Designing a minibinder against the copper chaperone PCu(A)C

An arginine on a protein surface offers a partner both a positive charge and a stretch of hydrocarbon, and it is already comfortable in water. This site on the copper chaperone PCu(A)C, from an Acetobacteraceae bacterium, put several arginines among acidic residues and beside a loop of small, mostly nonpolar ones. The problem for a 75-residue minibinder was to pair those charges while finding surface to bury. No binder was made or assayed, and all structures and binding outcomes here were computed.

The target sequence, possibly one domain of the protein: MRWAAAGFLAASVAAVPAAAEGAIDVSRAWTPAVGQARVDAPIYMTVTNHGDAPDSLVRVRCPADLADATEKHATDRGEGGTAMREVKSLAVPAGGTVTLAPDGSHLMLLNVREPLREGQTFRCSLVFQKAGTIPVEVRVAPGGAKEAP

The starting binder: MKRYYVFLDIPRKYVEYIKRLKKEEGIPFNISQIKNEGEESSISLRIDDEKDAERFLKLALKVPIKDLDVFESEN

This is the structural model for those sequences.
């Protein structure tokens, strides 16, 4: 029986679980540049559920040295404007597409450790309740951007 | 130089075991987040050396882990 010494880490990285049928597609993941550390930075993207059953994004995994934490935020729209709150999950209806965008729900990097400069990329993993873990590459867009670069 | 980002979903009662690996086993890693959700916890951390990452995982796998993700990055 082999146990993986040095190769274990490589195998673990390559073994991102694809427990579901590949029903979830994530595209156009981005964040606007931020010029200073210790501010929050949003992450936006398009999530499409090609399956016939609903799914939910339950966990976001971004590099530990990127920010103090990651959260999922829902945006409530009301007469006084928009308000953001942390949620346990973000639903993606069967056959549906959810756009995480500046005026909607999004992911949040809390208290980024270094400035995020346009042109940088970083990897996160999104964990869906049914589809499992899906890697995404996040691009840093120009500061103030309102749409994917 | 390689960095290893490790993410653990574990029963909450084992969070202190994971935290003790740094002090008691001398494994240098940096925890960025511990999030507790009822009886389950998620831990995000970084390890900056391959052998330290292997030592960490060997010891962490002695407790029941519900999910594990590891990816590496050059810096």
């Amino acid at each position: 029986m082999r146990w993986a010494a040095a190769g274990f880490l490589a195998a673990s990285v390559a073994a991102v679980p694809a427990a579901a049928e590949g029903a979830i597609d994530v595209s156009r993941a981005w964040t606007p540049a931020v010029g200073q550390a210790r501010v929050d930075a949003p992450i936006y993207m398009t999530v499409t559920n090609h399956g016939d059953a609903p799914d939910s994004l339950v966990r976001v995994r971004c590099p530990a040295d990127l920010a103090d934490a990651t959260e999922k935020h829902a945006t409530d729209r009301g007469e006084g404007g928009t308000a953001m709150r942390e949620v346990k999950s973000l639903a993606v209806p069967a056959g549906g597409t959810v756009t995480l965008a500046p005026d909607g729900s999004h992911l949040m990097l809390l208290n980024v450790r270094e400035p995020l400069r346009e042109g940088q990329t970083f990897r996160c993993s999104l964990v869906f309740q049914k589809a499992g873990t899906i890697p995404v590459e996040v691009r840093v867009a120009p500061g103030g951007a309102k749409e994917a670069p | 130089m390689k960095r290893y980002y490790v993410f653990l979903d574990i029963p909450r009662k084992y969070v202190e075991y994971i935290k003790r690996l740094k002090k008691e086993e001398g494994i240098p890693f940096n925890i960025s987040q511990i999030k507790n959700e009822g009886e389950e916890s998620s831990i995000s951390l970084r390890i900056d050396d391959e052998k330290d990452a292997e030592r960490f995982l060997k010891l962490a796998l002695k407790v029941p882990i519900k999910d594990l993700d590891v990816f590496e990055s050059e810096n």

The binder met the target with four strands. On the first, R3, Y5 and F7 lay along target residues 61 to 65, and D9 paired with the target's R59 and R61. The second carried S32, Q33 and K35, the third R46, and the fourth D67, D69 and F71. Each candidate carried one substitution in the binder and was compared with the reference, the best design up to that point, which initially was the starting binder.

Where F7D was made, predicted affinity slipped. The binder's F7, on the first strand, had rested against the target's R61 and C62, and with aspartate there was no reliable model of the complex. An acid beside an arginine seems reasonable on paper, but the charge apparently could not replace what the phenyl ring provided. F7 stayed.

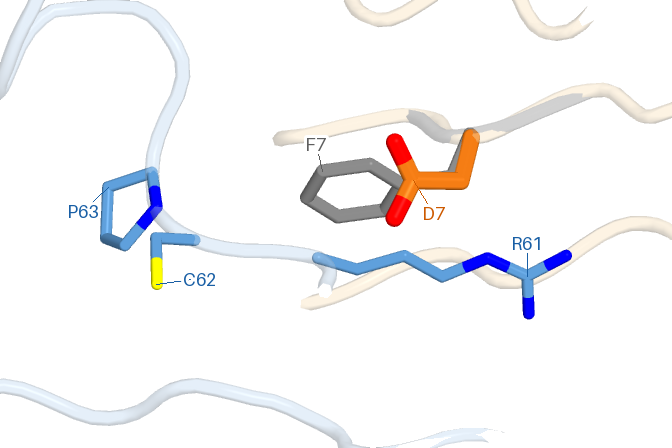
F7D laid onto the earlier design's pose near target R61, C62 and P63, with the old side chain gray, the new one orange and target residues blue. Only one of the repeated predictions is pictured each time, with dashes for its possible hydrogen bonds; the text follows the consensus of the predictions, so the two can differ.

R3S was expected to lower affinity for the target. The binder's R3, also on the first strand, had formed a salt bridge with D65 in the target's loop, and the serine candidate could not be placed with confidence. Serine has neither the reach nor the charge of arginine, so the missing ion pair was a plausible cause. The reference was unchanged.

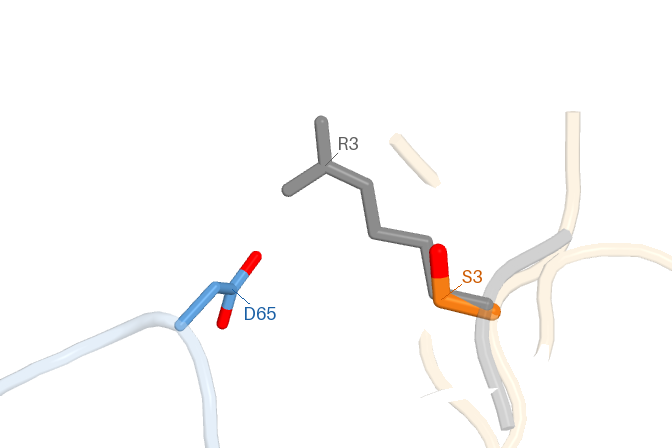
R3S near target D65.

Checked computationally, D69E looked like an improvement. On the binder's fourth strand, D69 had lain against the target's R61 and hydrogen-bonded to its S125. Glutamate kept both interactions and added salt bridges to the target's R61 and R123, while the binder shifted its position. The charge was the same, so I read this as a matter of reach, with one more methylene letting the carboxylate engage both arginines. This candidate became the reference.

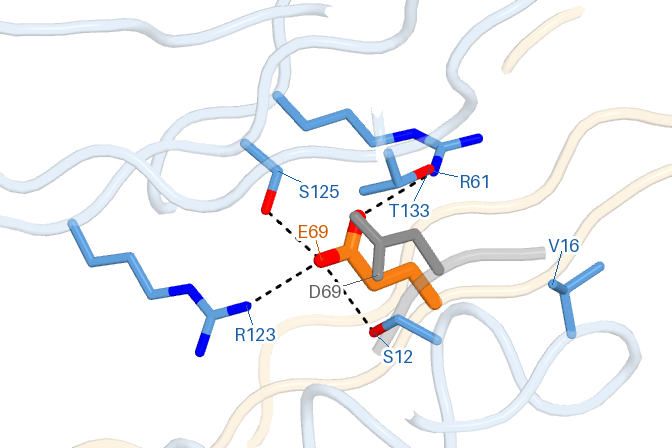
D69E among target residues including R61, R123, S125 and T133.

With K35H, predicted binding fell far below the reference. The binder's K35, on the second strand, had paired with the target's E86 while sitting close to the like charge of its K72. Histidine is shorter and mostly neutral, which might have cost the attraction and eased the repulsion. However, the candidate gave no trustworthy complex, and the old contacts alone did not account for so large a drop. Lysine was retained.

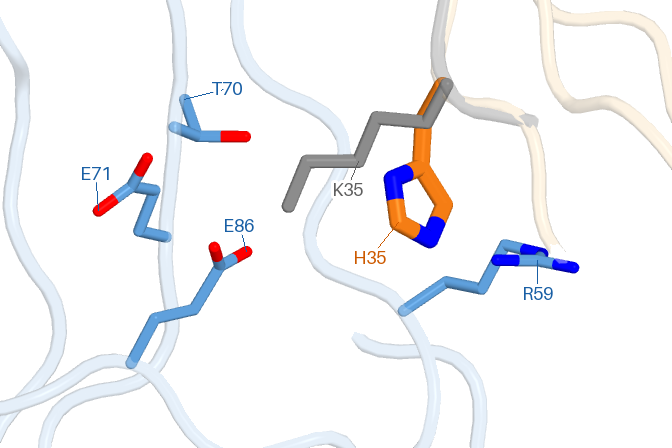
K35H laid onto the earlier design's pose, with target R59, T70, E71 and E86.

Against the reference, F71W was predicted to make a better binder. The binder's F71, on the fourth strand, had touched the target's P63 and R123. Tryptophan held on to these and spread across the target's C62, C124 and S125. The broader indole probably suited a patch where a proline, cysteines and the stem of an arginine offered more surface than a phenyl ring could cover. The reference now carried D69E/F71W.

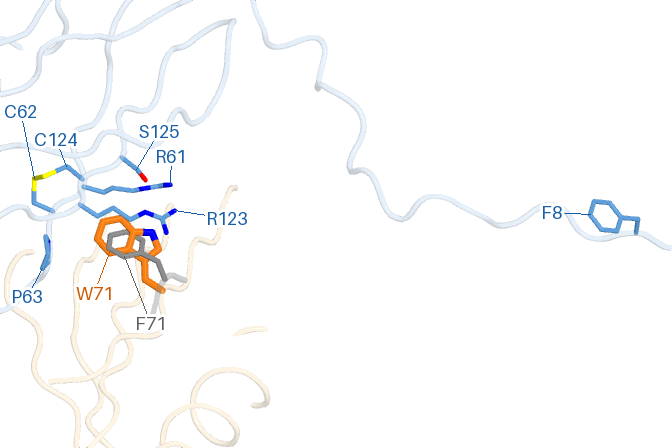
F71W with target residues including C62, P63, R123, C124 and S125.

Compared with that reference, the F7W candidate ranked lower for predicted binding. Like phenylalanine, the tryptophan lay against the target's R61 and C62, and it even added a hydrogen bond to the C62 backbone. Elsewhere, though, the binder's Y5 lost contact with target A64, its E69 lost the salt bridge to target R123, and its W71 came off target C62. The larger ring seemed to have gained a bond at its neighbors' expense, and it was not kept.

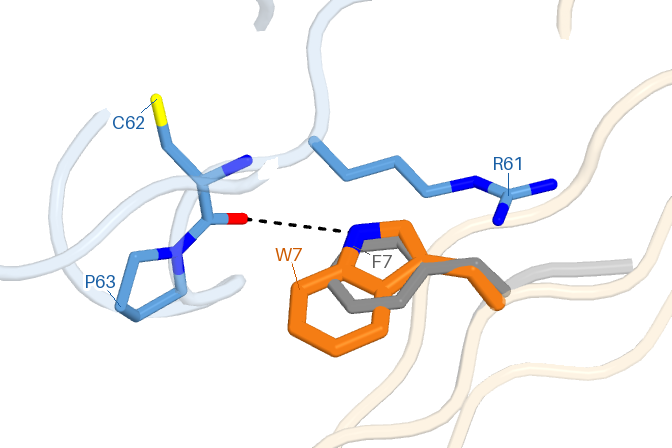
F7W beside target R61, C62 and P63.

Where S32L was made, modelled affinity dropped steeply. The binder's S32, on the second strand, had sat against A64 in the target's loop. Leucine might seem a natural partner for an alanine, yet no dependable binding arrangement emerged. The contacts did not show why, and the serine stayed for the next comparison.

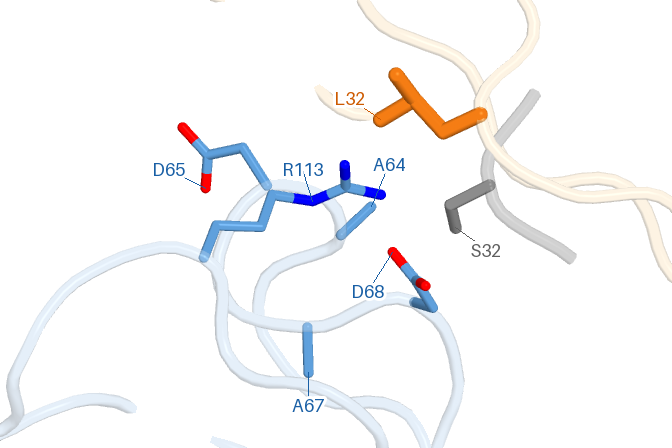
S32L with target A64, D65, A67, D68 and R113.

F7Y was expected to weaken affinity greatly. It added only a hydroxyl to the binder ring that lay on the target's R61 and C62, but the complex could no longer be modelled convincingly. Perhaps the tip of the ring had no room for a hydroxyl, or no partner for one. The reference stood.

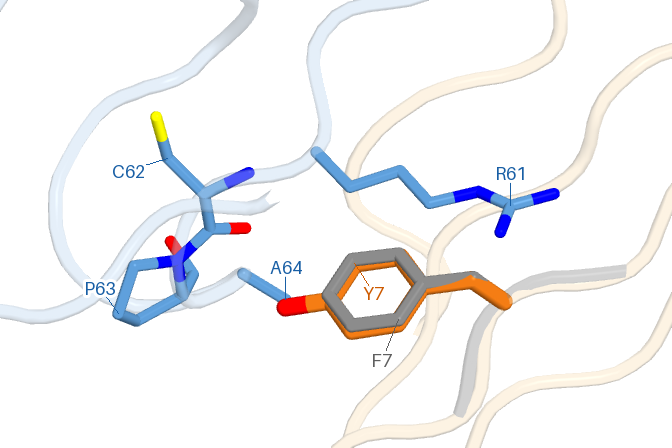
F7Y laid onto the earlier design's pose, with target R61, C62, P63 and A64.

In the calculations, F7K looked like a major step down. A flexible, positively charged chain replaced the binder's ring against target R61 and C62, and the binder's placement became uncertain. Repulsion from R61 may have contributed, but aspartate had also fared poorly here, so losing the ring's fit was the more general explanation. Lysine was rejected.

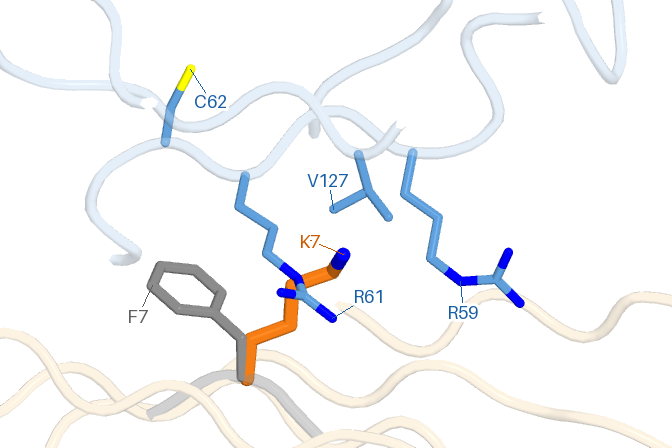
F7K laid onto the earlier design's pose, with target R59, R61, C62 and V127.

With F7L, computed binding was far down on the reference. Leucine kept the binder's position 7 nonpolar, yet it yielded no credible complex in which to examine the contact with target R61 and C62. Hydrophobicity alone was evidently not enough. Taken together, the substitutions here suggested that the surface suited a flat, nonpolar ring of just phenylalanine's size, and F7 remained.

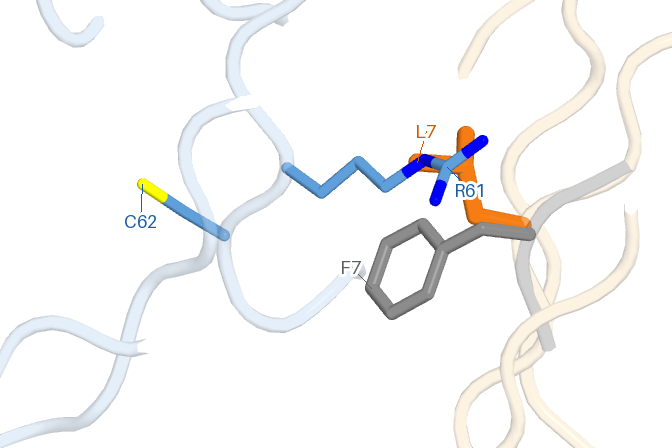
F7L laid onto the earlier design's pose, with target R61 and C62.

Relative to the reference, S32Y was predicted to make a far better binder. Serine had reached only the target's A64, whereas tyrosine lay against its A64, D65 and R113. Next door, the binder's Q33 gained hydrogen bonds to the backbone of target A64 and A67, along with contact with target D68. The binder's R46 stopped packing against target D65. Since leucine had done so poorly, bulk alone was an unlikely explanation. A flat ring with a polar tip probably suited this partly charged surface and helped seat the second strand against the loop. The reference became S32Y/D69E/F71W.

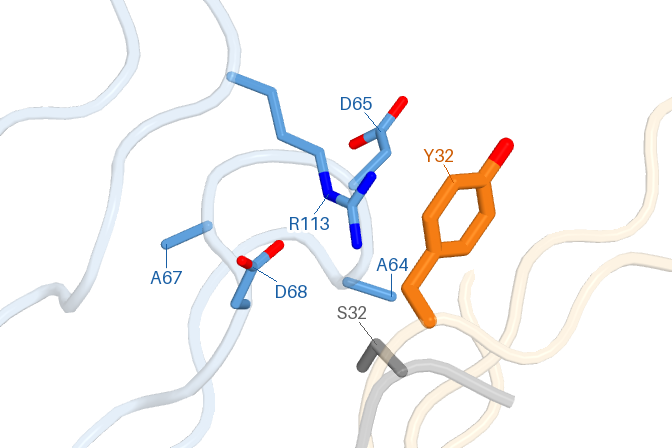
S32Y with target A64, D65, A67, D68 and R113.

Measured against this reference in the model, the W71Y candidate ranked lower for binding. The binder's W71 by then covered the target's R61, C62, P63, R123, C124 and S125. Tyrosine kept only the contact with R123 and made a hydrogen bond to that residue's backbone. As with the original phenylalanine, a single ring seemed too small for the patch, and the new bond did not compensate. Tryptophan stayed.

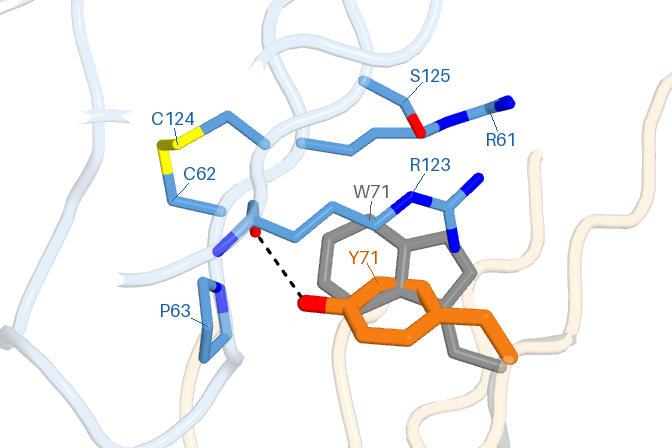
W71Y with target R61, C62, P63, R123, C124 and S125.

Where S42W was made, predicted affinity was about the same. The binder's S42, on the third strand, had only grazed the target's R59, and tryptophan made fuller contact with it. Resting on one flexible arginine at the margin of the site may have offered little, so added contact did not by itself mean a better design. The substitution was not carried forward.

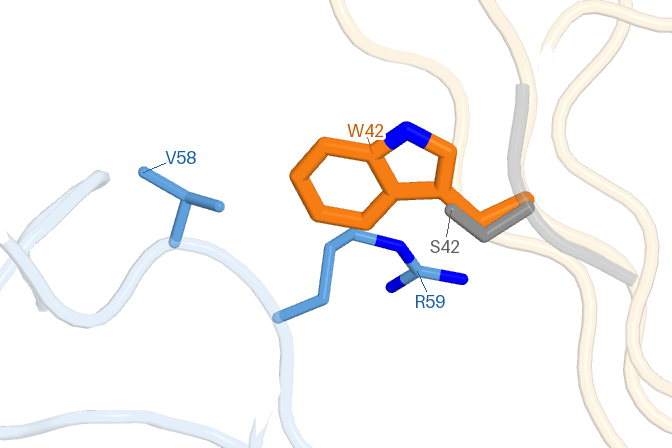
S42W beside target V58 and R59.

K35A was expected to leave affinity essentially intact. Alanine removed the binder's salt bridge to target E86 and made no lasting contact of its own. That ion pair therefore seemed dispensable in this reference, as solvent-exposed pairs often are. It also made the lost bridge a poor explanation for the histidine result, although that candidate had been built on an earlier reference. With nothing gained, K35 was kept.

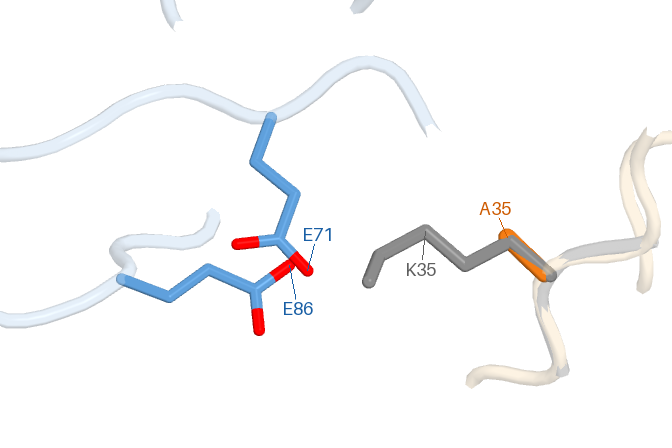
K35A with target E71 and E86.

Checked by computation, K35Y looked about even with the reference. The binder again gave up its salt bridge to target E86, and the tyrosine merely brushed E86 and the target's R59. The binder's E37 also came into contact with target K88. Lysine, alanine and tyrosine thus performed alike, which suggested a peripheral position and left the histidine result unexplained. The reference did not change.

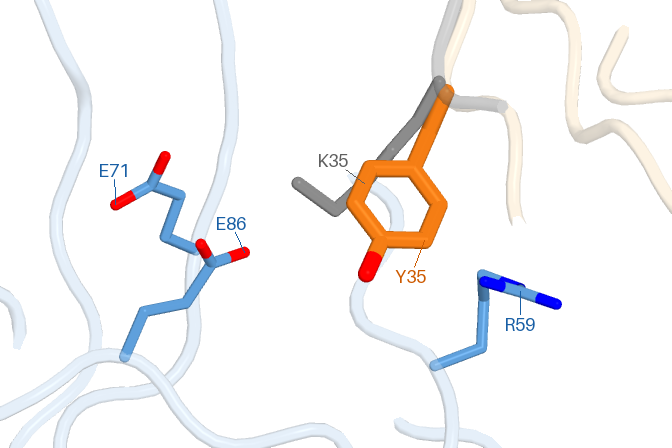
K35Y with target R59, E71 and E86.

With Y5N, predicted binding was down on the reference. The binder's Y5, on the first strand, had covered the target's P63, A64 and D65 and hydrogen-bonded to D65. Asparagine offered only a hydrogen bond to the A64 backbone. The binder's Q33 lost its own bond to that backbone, while its R46 regained packing against target D65. The small amide probably could not replace a ring that both covered the loop and bonded to it, and Y5 was retained.

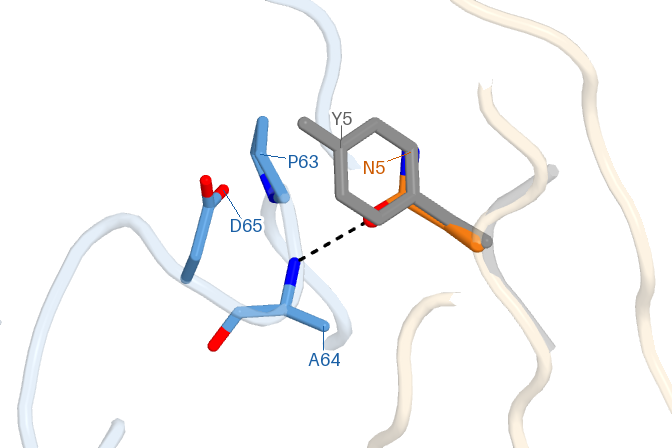
Y5N with target P63, A64 and D65.

Against the reference, D67W was predicted to make a much poorer binder. The binder's D67, on the fourth strand, had formed a salt bridge with target R61. Tryptophan lay instead against the target's R59 and V127, and the binder moved on the surface. The backbone of its Y32 gained a hydrogen bond to target R113, but its E69 lost both packing on target R61 and the salt bridges to R61 and R123. Replacing one acid with a bulky ring appeared to have undone much of the charge network, so aspartate stayed.

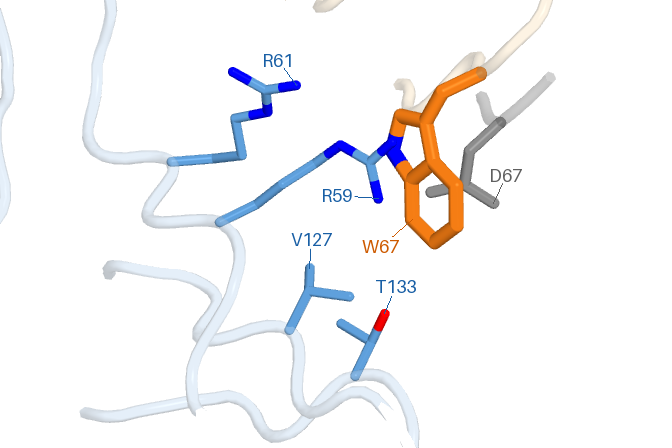
D67W with target R59, R61, V127 and T133.

Set beside the reference, the L45V candidate ranked lower for computed binding. At this position on the binder's third strand, both leucine and valine made only glancing contact with target A64, and the one other change was that the binder's R46 packed against target D65. The contacts did not explain the loss. An effect on the binder's own packing was possible, and leucine was kept.

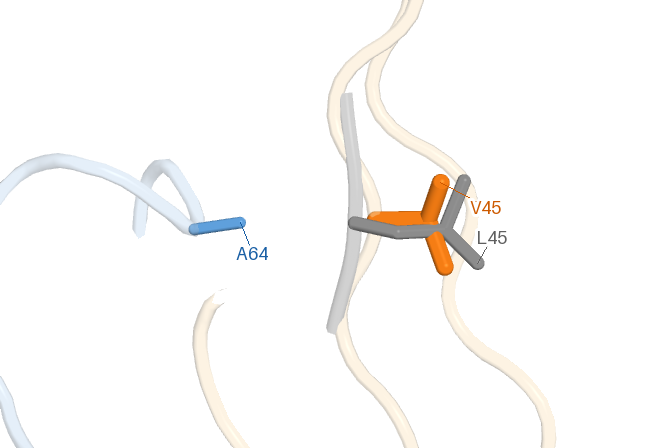
L45V near target A64.

The best design overall was S32Y/D69E/F71W. Its predicted binding was far better than that of the starting binder, and its interface was modelled with confidence.

Its sequence: MKRYYVFLDIPRKYVEYIKRLKKEEGIPFNIYQIKNEGEESSISLRIDDEKDAERFLKLALKVPIKDLEVWESEN

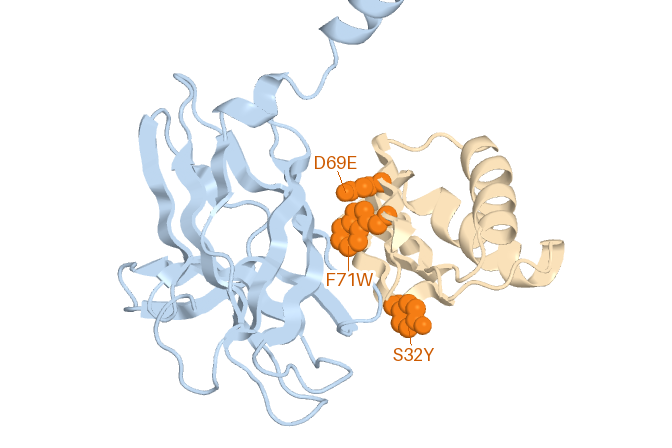
The whole final complex, with the target pale blue, the binder pale orange and the side chains that differ from the start as orange spheres.

For this target, the predictions favored aromatic rings along residues 61 to 65, each matched to its place. The binder did best with tyrosine at 5 over target P63, A64 and D65, phenylalanine at 7 on R61 and C62, tyrosine at 32 against A64, D65 and R113, and tryptophan at 71 across the patch from P63 to S125. Around the rings, they favored complementary charges: arginine at binder position 3 for target D65, aspartate at 67 for R61, and the longer glutamate at 69 to reach both R61 and R123. The binder's D9 and R46 also made salt bridges, and its Q33 bonded to the target's backbone, but none of these was varied.

The predictions argued against every replacement tried for the binder's F7, against smaller side chains at 5 and 71, and against serine at 3, leucine at 32, histidine at 35, valine at 45 and tryptophan at 67. Binder positions 35 and 42 otherwise tolerated the substitutions tried, without benefit. The favored substitutions extended the binder's reach while largely preserving the contacts around them, whereas a new hydrogen bond or ring contact did not pay when it cost established ones.